User: The target is a family IA HAD hydrolase from Bifidobacteriaceae.

Target sequence: MVEMAQYGPQAVFFDMDGTIINSEPLWAQSERAIMKKYDIAWPAGLSARLQGTSLAYVAQALINLGLPLSQEETIDAMVSYVHQREAVQLPWIDGAQEFIGRIHQAGIPCLLVTGSPRILVENLVSQTPEGTFAGFICDDSLPDNRKKPLPDPYFAAASLLGIDPEDKKSMGRCLIFEDSAPGLKSASQTGAVVVRKIGETSTAFAEEGGQFMSVSSFEGMSVDDTALIMREAHEAGYVH

Starting binder: LFSGYREVSVKIAFSLFLRRAYPEVLRGSGVVEFEVGGFEIVVPAIPLSDERKREIVADFERALEAAR

Computed backbone of the complex, before any changes:
Amino acid sequence: MVEMAQYGPQAVFFDMDGTIINSEPLWAQSERAIMKKYDIAWPAGLSARLQGTSLAYVAQALINLGLPLSQEETIDAMVSYVHQREAVQLPWIDGAQEFIGRIHQAGIPCLLVTGSPRILVENLVSQTPEGTFAGFICDDSLPDNRKKPLPDPYFAAASLLGIDPEDKKSMGRCLIFEDSAPGLKSASQTGAVVVRKIGETSTAFAEEGGQFMSVSSFEGMSVDDTALIMREAHEAGYVH
Amino acid sequence: LFSGYREVSVKIAFSLFLRRAYPEVLRGSGVVEFEVGGFEIVVPAIPLSDERKREIVADFERALEAAR
């Protein structure tokens, strides 16, 4: 109890896609569905080329293949496809919802920090008990030149909790879970303890994304596990 | 053995051990699987032979035993 209180995180920030929900299959399905709707063949190798890229990149690639829509219309169609399915059933990563619940029950504020559109973030929040998330930062929360891989989204999240982003010691009491190269680069510039979530479709990241450590699952993860991680990061000099 | 340990706790302890004792292993970005106490643990790491992986796991087990 005393040890946990000394080292427990003051806040936990979660990336959304690939970290707490396994949304990539839905995005891949949305791409195929819109192309099928307009009777455009899906070329060999396209799926691999699109995996892990931005909505803007994906939309432009489909338009270049003959999709008769604007970039905005293409993005809206893909988002609507994903929203409709996540509204029915969120594809939670195993143990993620339970872990977030345990963090919340311990009185530790949780926020989402994501590049996803607001409608998808609001949908996820609406499917959790009221108060589970203290807030969120999403696609329209910051201008384009302040998004991941810049640290600004995580600094904005800290600021929503009254944590001064320029206070290195205070940021070092925060814990961030991220799965992607841009997200890890973003998180690693904040001074927080960064844990990489290794995804179902593990990618070949640069060998150092700046994370303190990696985990492959949230199953059974406790508040005490987070306190251990925070303590070890402090003792290793990873944080101030 | 790992009696009384939850799988996630073993994974966390092993990941922390690697950072402390084998930081050079973690410089890689490949998907490397270790077998630890009947659990399969996946980490981003440099390529390792099966022999090297077993040596690292044995070191972890000794460290865990010494801490009991």

All structures and binding effects here are computed predictions, not measurements.

What does the binder swap S15M do in the first round?

Model: S15, in helix 1, has no assignable contacts, because the model cannot place the starting binder reliably. The variant ranks about the same and is no easier to place, so the start remains the best design so far.

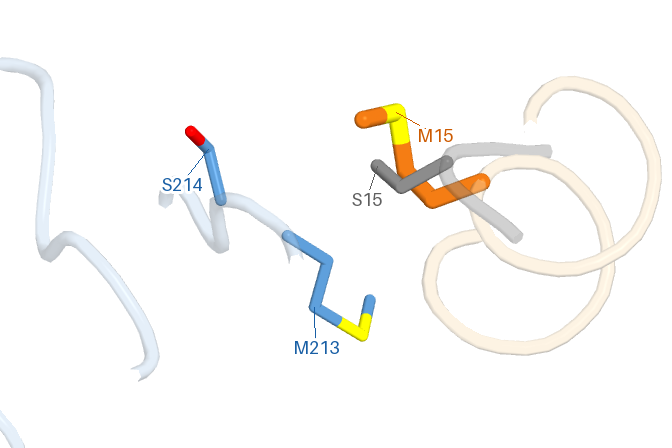
S15M near target M213 and S214, with the old side chain gray, the new one orange and target residues blue. Throughout, dashed lines are the polar contacts of just the one model drawn; the text goes by what most predictions agree on, which may be fewer bonds.

User: What about S9Y with V43M?

Model: Both are loop residues without known partners. The pair ranks lower and is dropped. With the placement still uncertain, contacts cannot explain why.

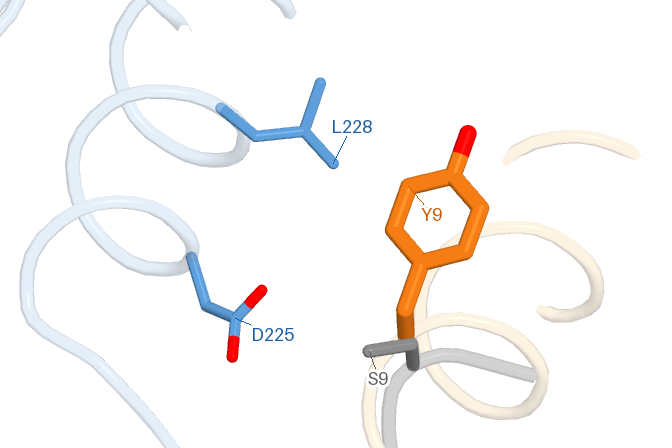
S9Y with target D225 and L228.

User: And R27K, in helix 2?

Model: R27 has no dependable contacts either. Predicted binding is essentially unchanged. Lysine keeps the positive charge, the pose stays unresolved, and the swap is set aside.

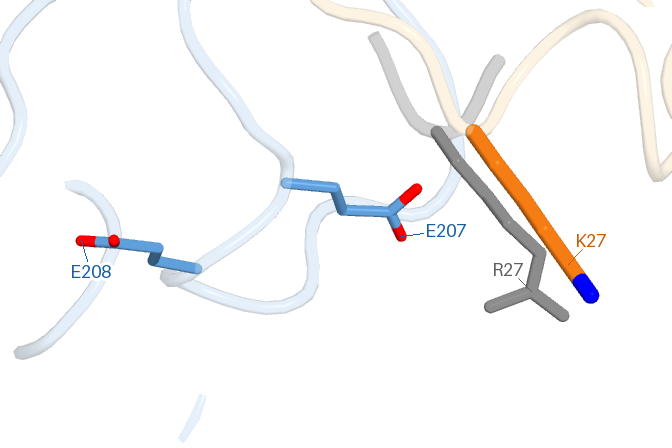
R27K with target E207 and E208.

User: How does I12Q fare?

Model: I12 lies in helix 1, its partners undetermined. By the model, this variant is less likely to bind. No trustworthy pose emerges to suggest a reason, and isoleucine stays.

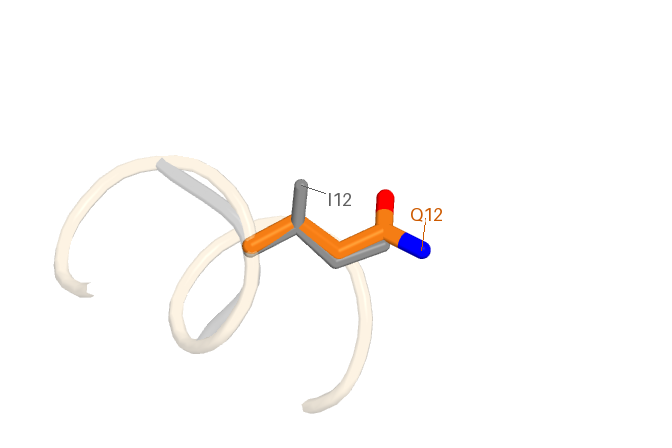
I12Q, with the old binder overlaid on the new pose and no target residue near enough to draw.

User: Suppose R6S and V8L go in together?

Model: Neither loop residue can be matched to a target partner. The ranking hardly moves, and the binder still lacks a clear site, so neither swap is kept.

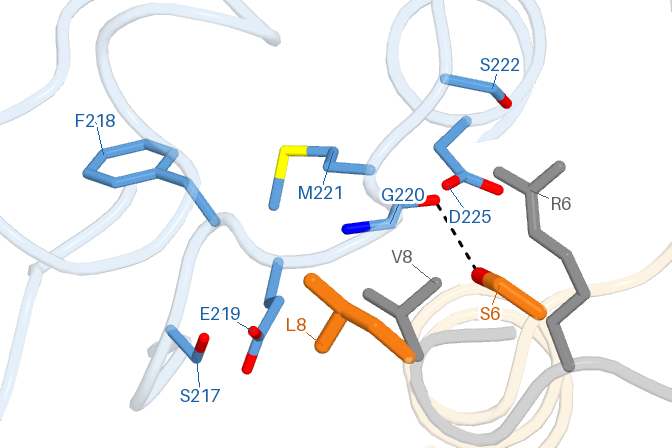
R6S and V8L with target S217 through S222 and D225.

User: What happens with K11D?

Model: K11, in helix 1, likewise has no defined contacts. The variant is predicted to bind far better and becomes the best design so far. It takes up a definite pose, with D11 resting against target V215 and S216 and hydrogen bonding to the S216 side chain and the backbones of S216 and S217. A short carboxylate can accept hydrogen bonds from backbone amides, which lysine cannot, and that probably anchors the helix.

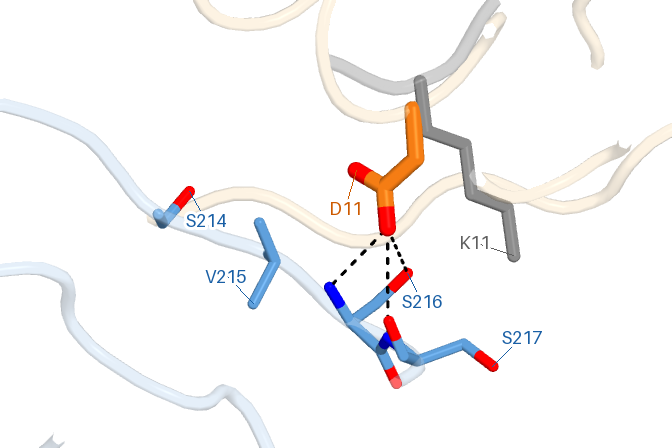
K11D with target S214, V215, S216 and S217.

User: Building on that, what do I12T and E40R do?

Model: I12 sits against target M213, D225 and I229, while E40, in strand 2, only grazes target S216. The modelled interaction gets much stronger, and both swaps carry forward.

T12 still touches D225 and I229 and adds a hydrogen bond to D225, whereas R40 stays peripheral. The pose also shifts: binder Y5 meets target L228, binder V8 moves from target E219 to D224 and L228, and binder R6 loses its bonds to target G220 and D225. The threonine hydroxyl plausibly helps, but this round does not separate the swaps.

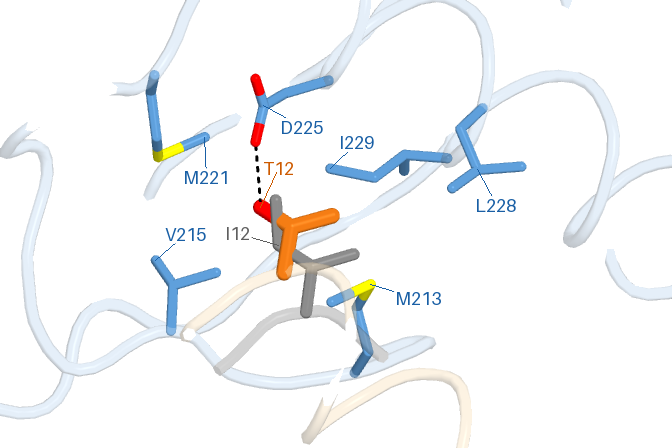
I12T with target residues including M213, D225 and I229.

User: What about L16F?

Model: L16, in helix 1, nestles among target F212, M213, L228 and E232. Phenylalanine ranks far lower and is rejected. It keeps those neighbours and adds target I229, but binder D11 loses its packing against target S216, as does binder T12 against D225 and I229. The bulkier ring may pry the helix away.

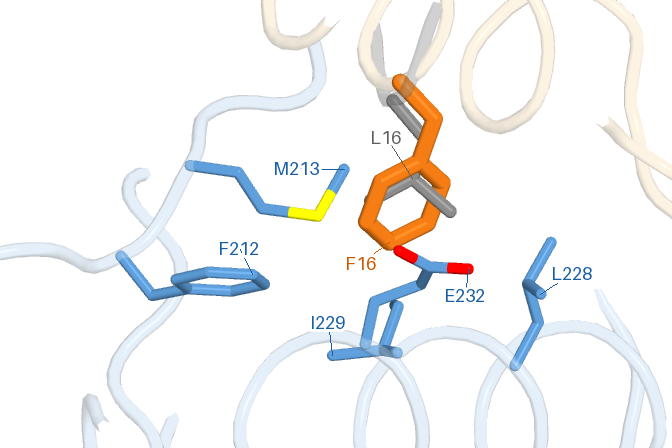
L16F with target F212, M213, L228, I229 and E232.

User: And L16S at the same position?

Model: This replaces the same leucine on that largely hydrophobic patch. The design is far less likely to bind, by the model, and can no longer be placed reliably. Serine is presumably too small and polar to cover the patch, so leucine stays.

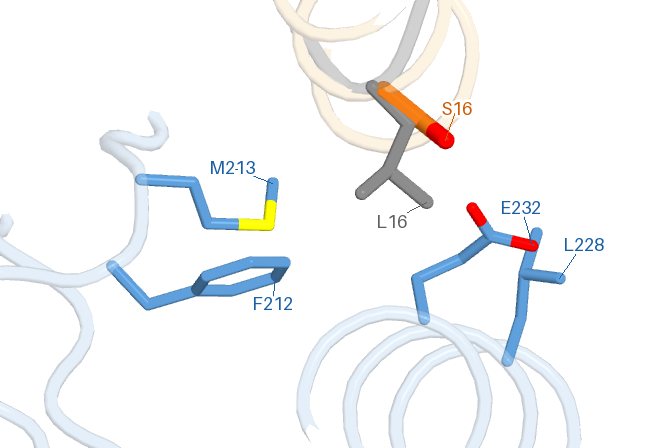
L16S overlaid on the earlier pose, with target F212, M213, L228 and E232.

User: What does V8S do?

Model: V8, in a loop, leans on target D224 and L228. The modelled interaction holds about level, and the swap is not adopted. S8 touches target D225 instead, and binder Y5 gains a hydrogen bond to target E232, perhaps offsetting the lost packing.

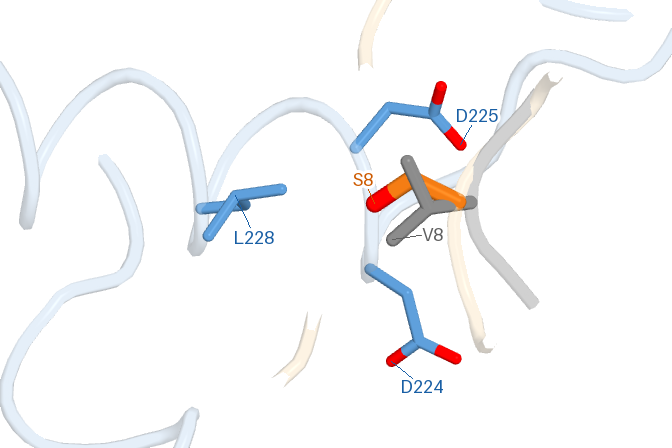
V8S with target D224, D225 and L228.

User: How about V43P?

Model: V43 is a loop residue that just brushes target S214. Proline ranks higher, giving a new best design so far. It only skims target S214 and S216, but binder Y5 gains a hydrogen bond to target E232 and binder L16 reaches target I229. Meanwhile, binder D11 loses its bond to the S216 side chain, and binder V42 and P44 come off target I198 and S214, respectively. Proline may stiffen the loop favorably, though these mixed changes offer no clear explanation.

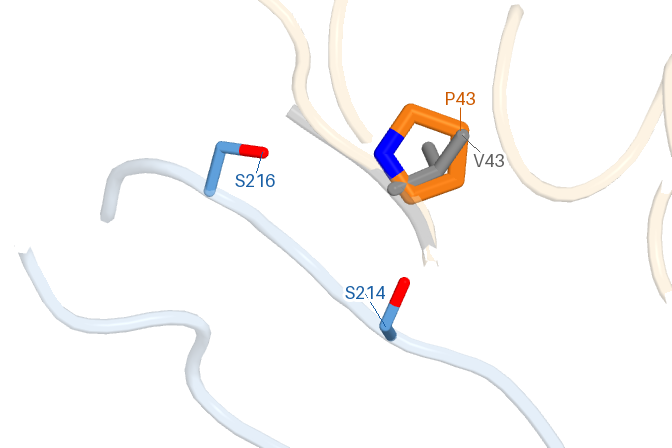
V43P with target S214 and S216.

User: What comes of E7R with R20G?

Model: E7, in a loop, hardly reaches target D224. R20, in helix 1, forms salt bridges with target E232 and E235, although it lies near the like-charged target R231. Predicted binding is far worse, with no reliable pose, and both swaps are discarded. Losing the salt bridges and putting flexible glycine in a helix are likely causes, but E7R may contribute.

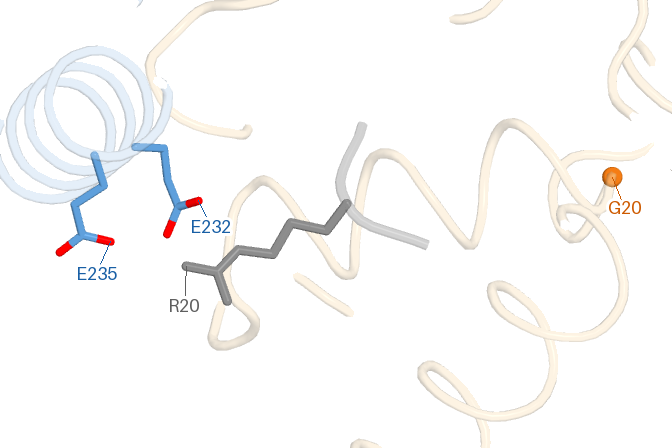
R20G overlaid on the earlier pose, with target E232 and E235.

User: And V8L with S29Y?

Model: V8 now contacts target D224, D225 and L228, and the loop residue S29 lightly touches target T203, A204 and F205. The modelled interaction gets much weaker, so neither is kept. L8 retains valine's partners, while Y29 lies against target F205, E207 and E208. Packing is lost between binder Y5 and target E232, and between binder L16 and target I229. Added bulk may nudge the binder out of position, but either swap could be responsible.

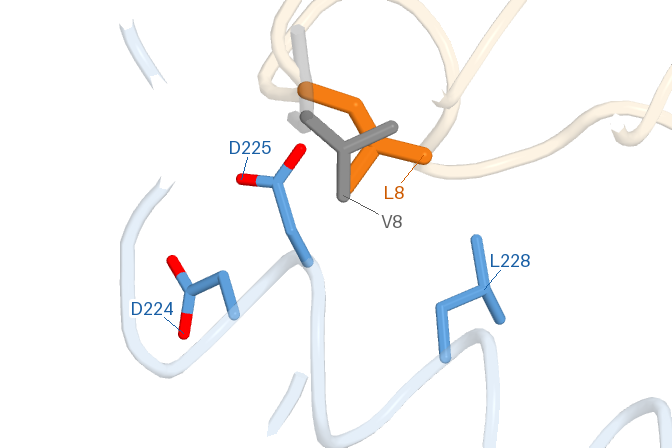
V8L with target D224, D225 and L228.

User: What does R40I change?

Model: R40 makes only glancing contact with target S216. The variant ranks about level, and arginine stays. Isoleucine is just as marginal, suggesting that charge here matters little.

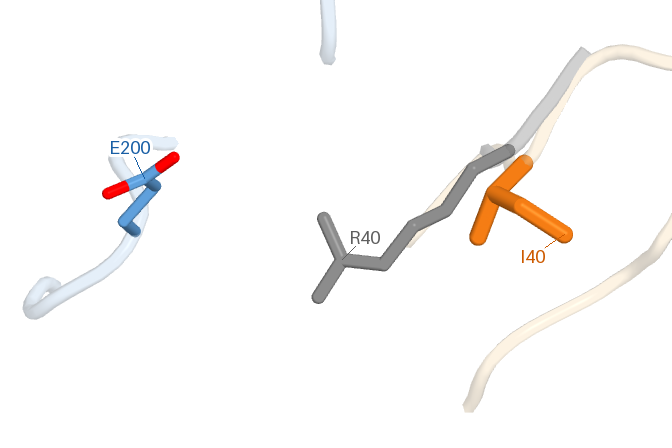
R40I with target E200.

User: How do D11W and P44N fare together?

Model: D11 touches target V215 and S216 and bonds to the backbones of S216 and S217, while P44, in a loop, rests on target I198. The pair is predicted to bind worse and is dropped. W11 lies against target S217 and bonds to the E219 backbone, and N44 bonds to target R196. These contacts may not make up for the aspartate anchor, though losing the proline could also matter.

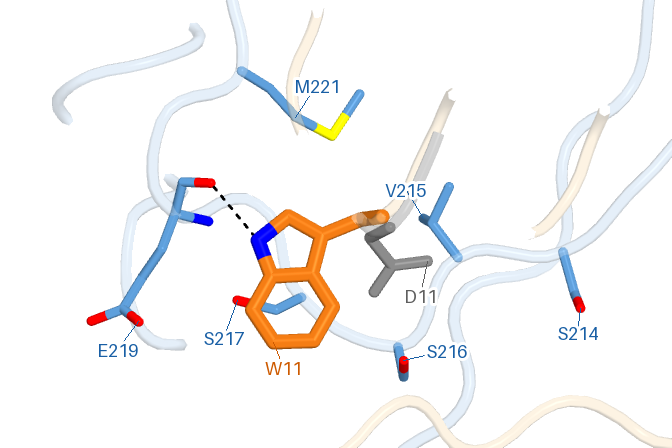
D11W with target S214 through S217, E219 and M221.

User: What about T12I, restoring the starting residue?

Model: T12 hydrogen bonds to target D225 and contacts both D225 and I229. With isoleucine the design ranks far lower, so threonine stays. I12 touches target V215, M221, D225 and I229 but cannot make that hydrogen bond. Binder S3 also loses its bond to target R231, which the backbone of binder L1 takes up, and binder Y5 leaves target E232. This single swap shows that threonine matters in the model, probably because its compact shape sets a hydroxyl beside D225. Polarity alone may not suffice, since glutamine ranks lower than isoleucine in the starting design.

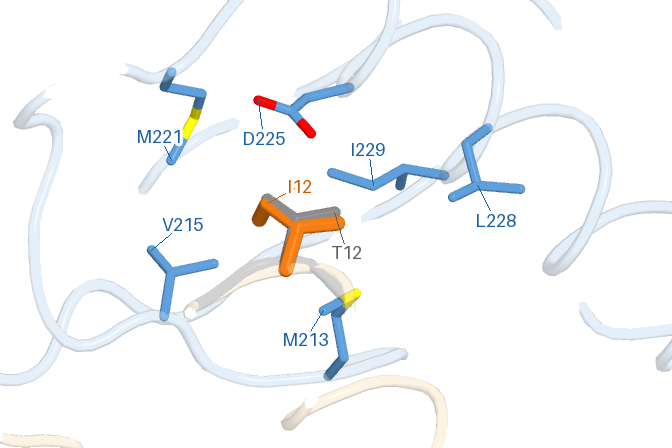
T12I with target residues including V215, M221, D225 and I229.

User: Which design is best overall?

Model: The one carrying K11D, I12T, E40R and V43P. It is predicted to bind far better than the start, and the model is confident of its interface.

Final binder: LFSGYREVSVDTAFSLFLRRAYPEVLRGSGVVEFEVGGFRIVPPAIPLSDERKREIVADFERALEAAR

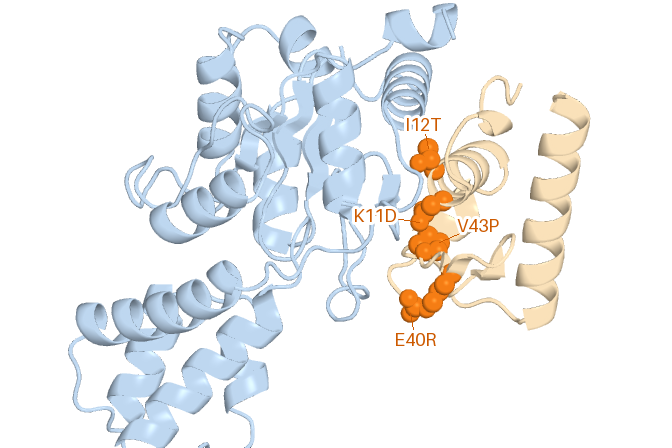
The final complex, with the target pale blue, the binder pale orange and side chains that differ from the start as orange spheres.

User: What does this target want from a binder?

Model: The predictions favor an interface carried by helix 1. That means aspartate at 11 for the backbone of target S216 and S217, threonine at 12 for target D225, and a medium hydrophobic side chain, leucine, at 16 for target F212, M213, L228 and I229. A positive charge at 20, facing target E232 and E235, also looks useful, though that evidence comes from a paired swap. Binder S3, Y5, S9, S15, R19 and V42 add hydrogen bonds, and proline is preferred at 43. Position 8 tolerates serine, and 40 tolerates isoleucine.

The predictions disfavor lysine at 11, isoleucine at 12, and either a large ring or a small polar residue at 16. Paired swaps also suggest caution with tryptophan at 11, glycine at 20 and extra bulk at 8 and 29.